# Nanobody design against a Chloroflexota glutaredoxin

The target is a glutaredoxin family protein from a Chloroflexota bacterium.

Target sequence: MAEIRGYVEGSHAEHEVLLYALSTCIWCRKTRQFLESEGVAFKFVYVDLVDPEERKAIRKHIRQFSDRMAFPTLIVDDEKCIVGVKPDAIKARLGL

Starting nanobody, numbered sequentially: EVQLVESGGGLVQAGGSLRLSCVASGISSSLYNMAWYRQPPGNERDWVATIIARPTFYADSVKGRFTVSRDNAKNTLYLQMNSLEPEDTATYYCWDGSRNIWGQGTLVTVSS

The two are predicted to dock like this:
Amino acid sequence: MAEIRGYVEGSHAEHEVLLYALSTCIWCRKTRQFLESEGVAFKFVYVDLVDPEERKAIRKHIRQFSDRMAFPTLIVDDEKCIVGVKPDAIKARLGL
Amino acid sequence: EVQLVESGGGLVQAGGSLRLSCVASGISSSLYNMAWYRQPPGNERDWVATIIARPTFYADSVKGRFTVSRDNAKNTLYLQMNSLEPEDTATYYCWDGSRNIWGQGTLVTVSS
């Protein structure tokens, strides 16, 4: 079953982690797999699978942190975004 | 088994307010990525609002009038609807997007 959005539990839940991804994006899958392997609790949304009006609203949310509409985009604590596949940056931001 | 039950619909005059509730039973994770939809009479189901943990999003037609909120202790999602218009008349559904689970709906009728 394809999931449009969800929550993955993890032992590292100190930060609010939100992954915006595309369902067909290999880099998004790599980032999700990395978060899972590190035990990070996170929420995810596959932006290409939501309704068009909701997608527009999500793009506005991403633009608060980034001038580029690129995926994956990881938003941490609704304060900081990390764009692309950046395991070292993610570890540093989450204290791993 | 996750179930969603909406309530709080009814008849209200234009300019009035209603608060809808969606009670989730089963597991608490059903409240993380949730949405409200509505289906006006004879029309397709339209997106109204989404909550993703903390961020909330609204359709342009309801922005500033509707507020989605959550009470995790009661496993309940709310939709506060203010300044209601006859065009808001619809059956309102809550939706768990992760599992594609819908509630049974609650009817809101806004009279002019």

All structures and binding outcomes here are predictions, with no affinity measurements behind them.

## CDR2 along the target's helix

The first candidate is A53G+F57L. In the binder's CDR2, A53 rests on target K43, and F57 lies against the target's helical A57, I58 and H61. The pair is predicted to bind more tightly and becomes the running best. L57 keeps those partners, while G53 only grazes target E16 and K43. Binder D60 gains a salt bridge to target K60, though binder N33 loses a hydrogen bond. Neither swap can be credited alone.

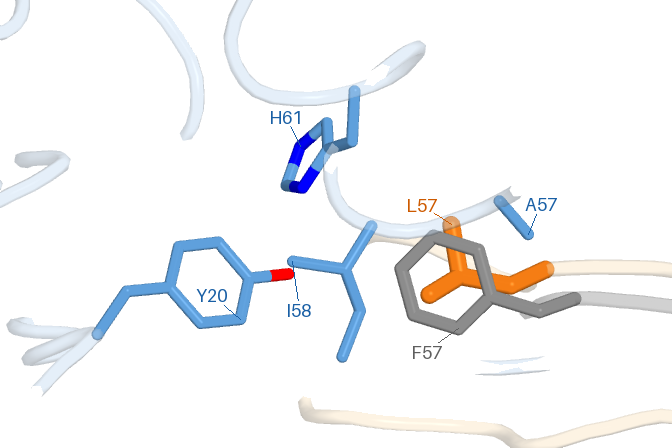
F57L beside target A57, I58 and H61, with the old side chain gray, the new one orange and target residues blue. Throughout, dashed lines are the polar contacts of just the one model drawn; the description keeps to bonds found in a majority of the models.

P55R+L57Y changes two binder residues that touch target H61. By the model, this candidate is far less likely to bind. It has no reliable pose, so crowding by the larger side chains is only a guess.

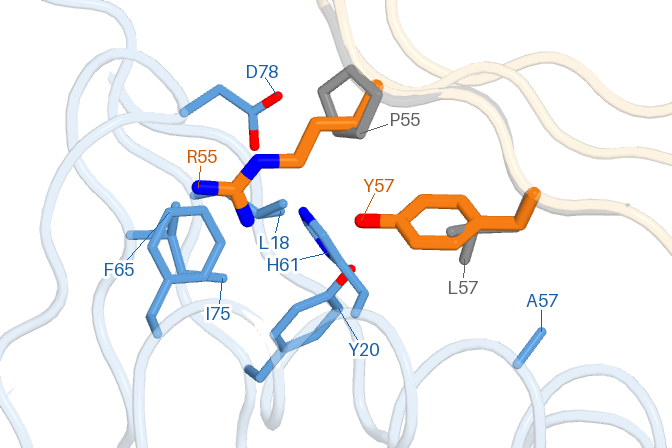
P55R+L57Y, laid onto the earlier design's pose, near target L18, A57 and H61.

L57I reshapes the leucine covering target A57, I58 and H61. Predicted binding is weaker. Isoleucine retains only A57, suggesting that branching next to the backbone limits its reach along the helix.

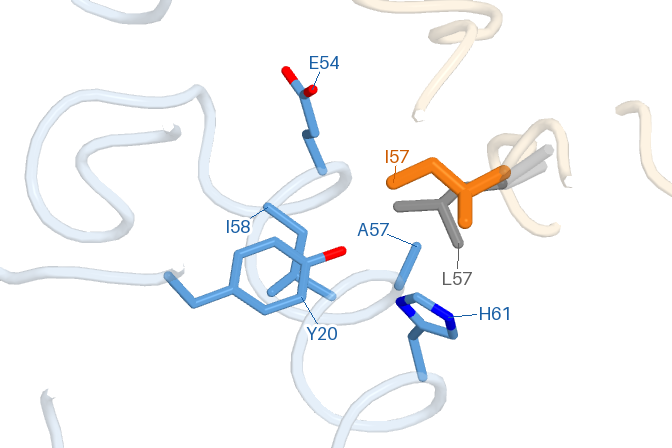
L57I beside target A57, I58 and H61.

I52V+L57F+G97A shortens the binder's contact with target L18, restores phenylalanine at the helix and adds a methyl where CDR3 brushes target R5. The model rates binding much less likely. It finds no dependable placement, and the three effects cannot be separated here.

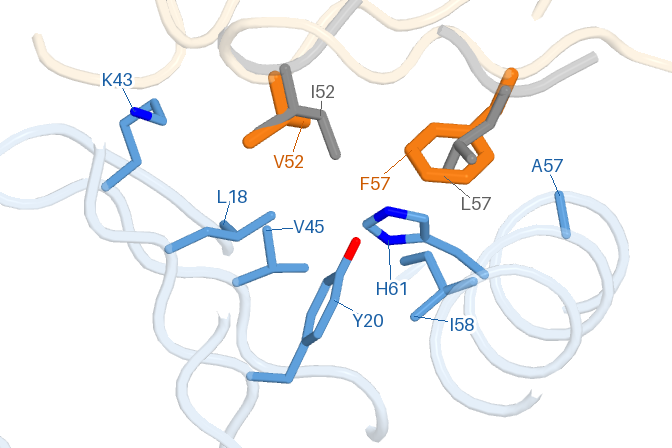
I52V and L57F near target L18, V45 and H61.

In P55K+L57Y+Y58F, the binder's two contacts with target H61 change along with Y58, which skims target A57. Binding becomes far less likely, by the model, and the pose is uncertain. Like the arginine version, this pairs a long positive residue at 55 with tyrosine at 57, and either could be responsible.

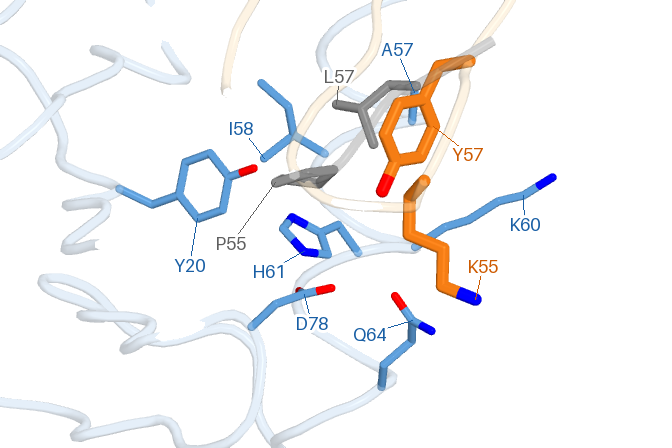
P55K and L57Y near target A57, K60 and H61.

## The target's strands and neighboring loops

I52T puts a smaller, polar residue where the binder meets target L18. The candidate is predicted to bind more weakly. T52 still touches L18, and binder W95 adds contact with target R5, so the contacts do not explain the decline.

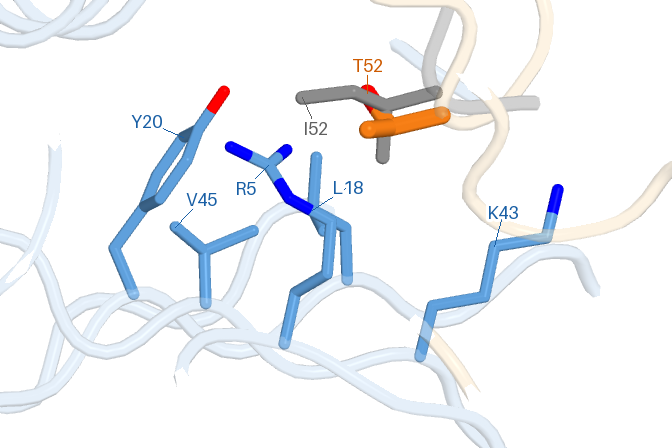
I52T among target L18, K43 and V45.

Next comes R54L+P55F+G97Q. Binder R54 forms salt bridges with target E16 and D77 and lies against D78, while P55 touches target H61 and G97 grazes target R5. The result is less likely to bind, by the model. No trustworthy pose emerges. Leucine cannot pair with the acidic patch, which may contribute, but that swap is not isolated.

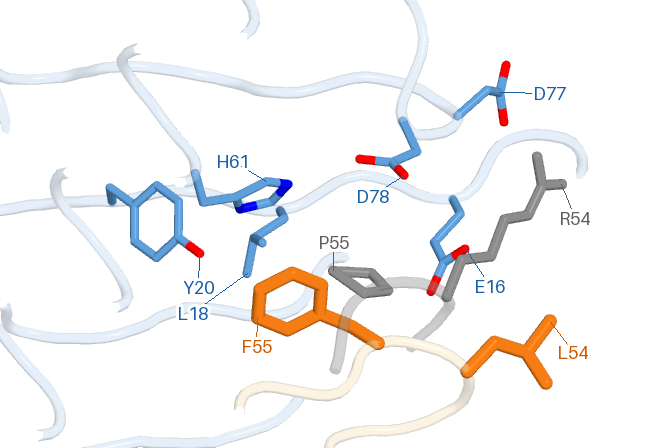
R54L and P55F near target E16, H61, D77 and D78.

Y32F+I52T+S98T spans all three CDRs: Y32 leans on target K43, I52 on L18, and S98 lightly meets R5, G6 and Y7. The model finds binding less likely and cannot place the binder with confidence. I52T already does worse alone, leaving the other swaps' effects unclear.

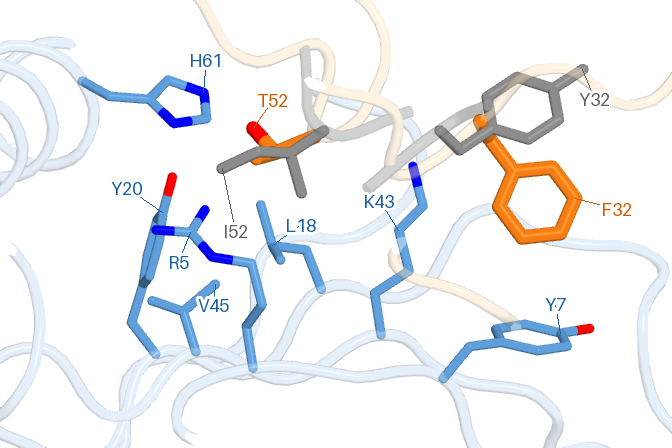
Y32F and I52T near target Y7, L18 and K43.

T50Y replaces the CDR2 threonine that hydrogen-bonds to target E54. Its predicted likelihood of binding drops sharply. No convincing pose remains; the bulky ring probably cannot fit where threonine holds its hydroxyl close to the glutamate.

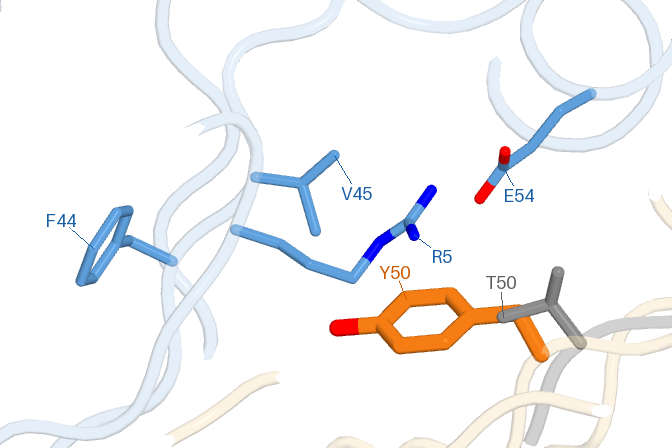
T50Y near target V45 and E54.

I52R brings a long, charged side chain to the binder's contact with target L18. This candidate is much less likely to bind, by the model, and its placement is unresolved. Arginine may be a poor match for the nonpolar L18 and the nearby positive K43.

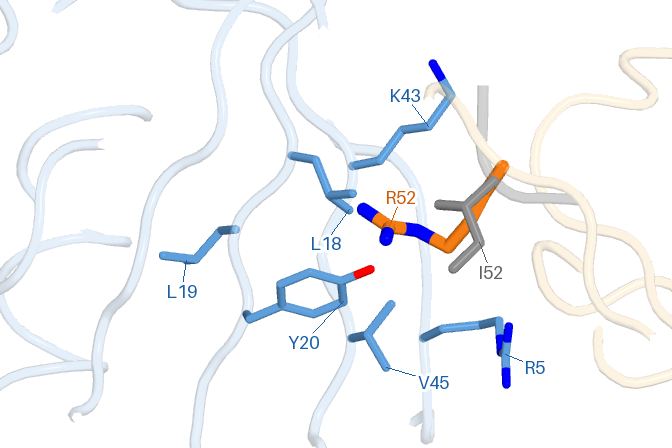
I52R, laid onto the earlier design's pose, near target R5, L18 and K43.

A59V+G97N enlarges binder A59, which sits against target E53, and G97, at the edge of target R5. Weaker binding is predicted. V59 keeps its partner, and N97 packs against R5 and hydrogen-bonds to its backbone, but binder D60 loses its backbone hydrogen bond to E53. That loss may outweigh the gain.

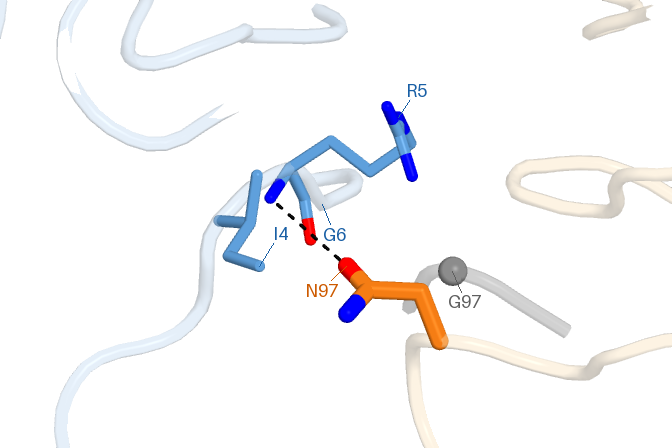
G97N beside target I4, R5 and G6.

## CDR2 around target L18 and H61

P55I exchanges the binder proline resting on target H61. The model predicts tighter binding, making this the running best. I55 reaches both L18 and H61, and framework W47 adds target D51, although binder R54 loses a hydrogen bond to the backbone of target D77. A branched, nonpolar side chain seems to bridge strand and helix better than proline.

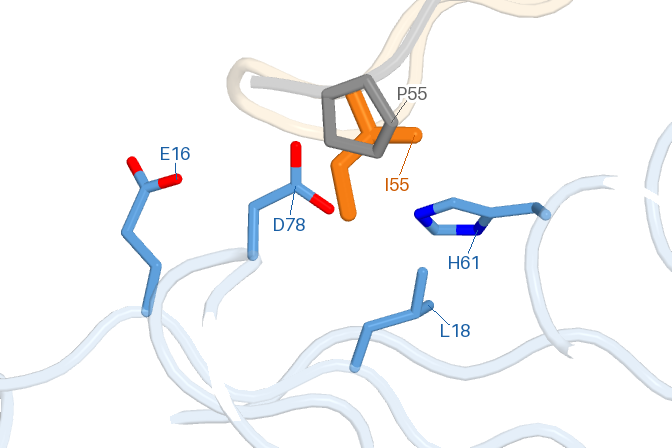
P55I between target L18 and H61.

I52V trims one carbon from the binder residue now touching target L18 and K43. The candidate is predicted to bind far more weakly. Valine keeps both partners, while binder R54 loses its salt bridge to target D77. The small trim may shift the loop, but the contacts do not explain why valine costs more than threonine did on the earlier design.

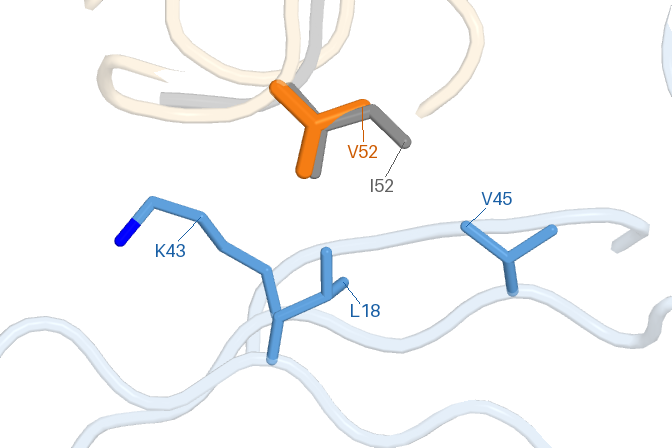
I52V beside target L18, K43 and V45.

I55V makes the same trim at the binder's contact with target L18 and H61. Predicted binding tightens, and this becomes the running best. V55 keeps both partners, binder I52 leaves L18, and binder W95 shifts from target I4 to R5. Valine is apparently large enough to bridge the site, though its advantage is not evident from the contacts.

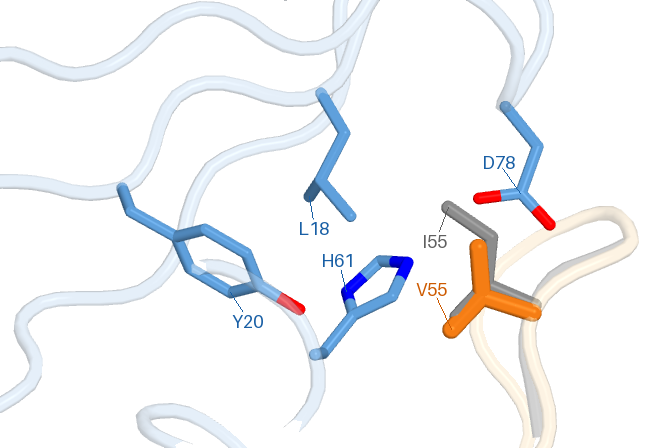
I55V between target L18 and H61.

## The loops around target K43 and G6

Y32E+N33S+S98V alters CDR1 and CDR3. Binder Y32 lies against target Y7 and K43, N33 touches R5 and hydrogen-bonds to the G6 backbone, and S98 skims R5, G6 and Y7. Together the swaps are predicted to bind more tightly and are carried forward. E32 forms a salt bridge with K43, despite sitting near the like-charged target E16. V98 packs against G6, while S33 gives up the hydrogen bond and only brushes R5. The charge pair and new packing plausibly help, but none of the swaps is isolated.

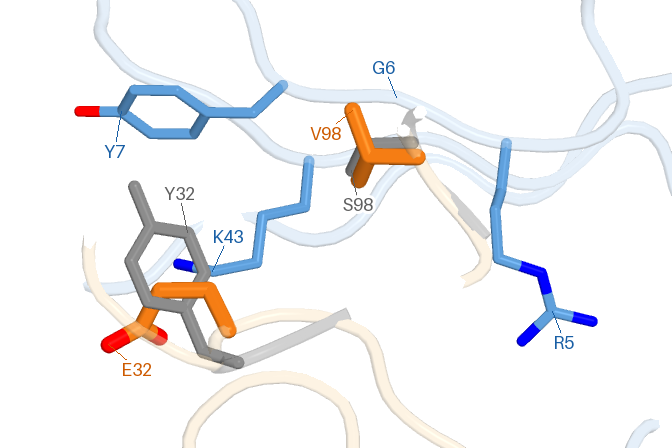
Y32E and S98V near target G6, Y7 and K43.

I52E+G53S+V55I returns to CDR2, where I52 touches target K43, G53 grazes E16 and K43, and V55 meets L18, H61 and D78. By the model, binding is far less likely, with no credible pose. Isoleucine at 55 is already known to rank below valine, and a charge at 52 may add to the cost; serine's share is unknown.

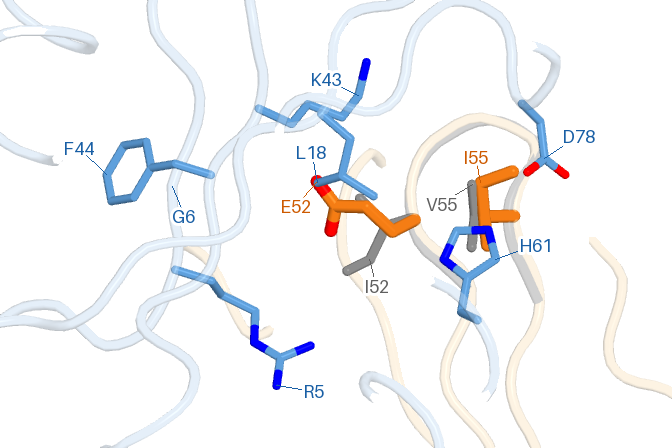
I52E and V55I, laid onto the earlier design's pose, near target L18, K43 and H61.

## The interface as a whole

The overall best carries Y32E+N33S+A53G+P55V+F57L+S98V. It is predicted to bind far more tightly than the starting nanobody, with a confidently modelled interface.

Its sequence: EVQLVESGGGLVQAGGSLRLSCVASGISSSLESMAWYRQPPGNERDWVATIIGRVTLYADSVKGRFTVSRDNAKNTLYLQMNSLEPEDTATYYCWDGVRNIWGQGTLVTVSS

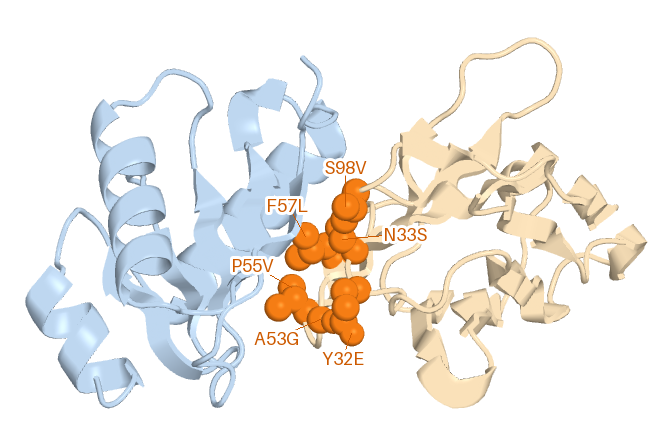
The whole final complex, with the target pale blue, the binder pale orange and side chains that differ from the start as orange spheres.

The predictions favor a CDR2 with precisely shaped aliphatic side chains: isoleucine at 52 against target K43, valine at 55 across L18 and H61, and leucine at 57 on target A57 and H61. Polar contacts surround them. Binder T50 hydrogen-bonds to target E54, R54 pairs with target E16, and E32 with target K43, though the individual value of these salt bridges is untested.

The binder's framework contributes W47 against target D51, E53, E54 and A57, and D60, paired with target K56 and K60. Neither is varied here. In CDR3, W95 and V98 give nonpolar cover to target R5 and G6.

The model disfavors tyrosine at binder 50, isoleucine at 57, and threonine, valine or arginine at 52. Long positive or aromatic residues at 55 and tyrosine at 57 also fare poorly, but only in combinations. Above all, the predictions favor preserving I52, since even a conservative swap that keeps its partners is expected to weaken binding greatly.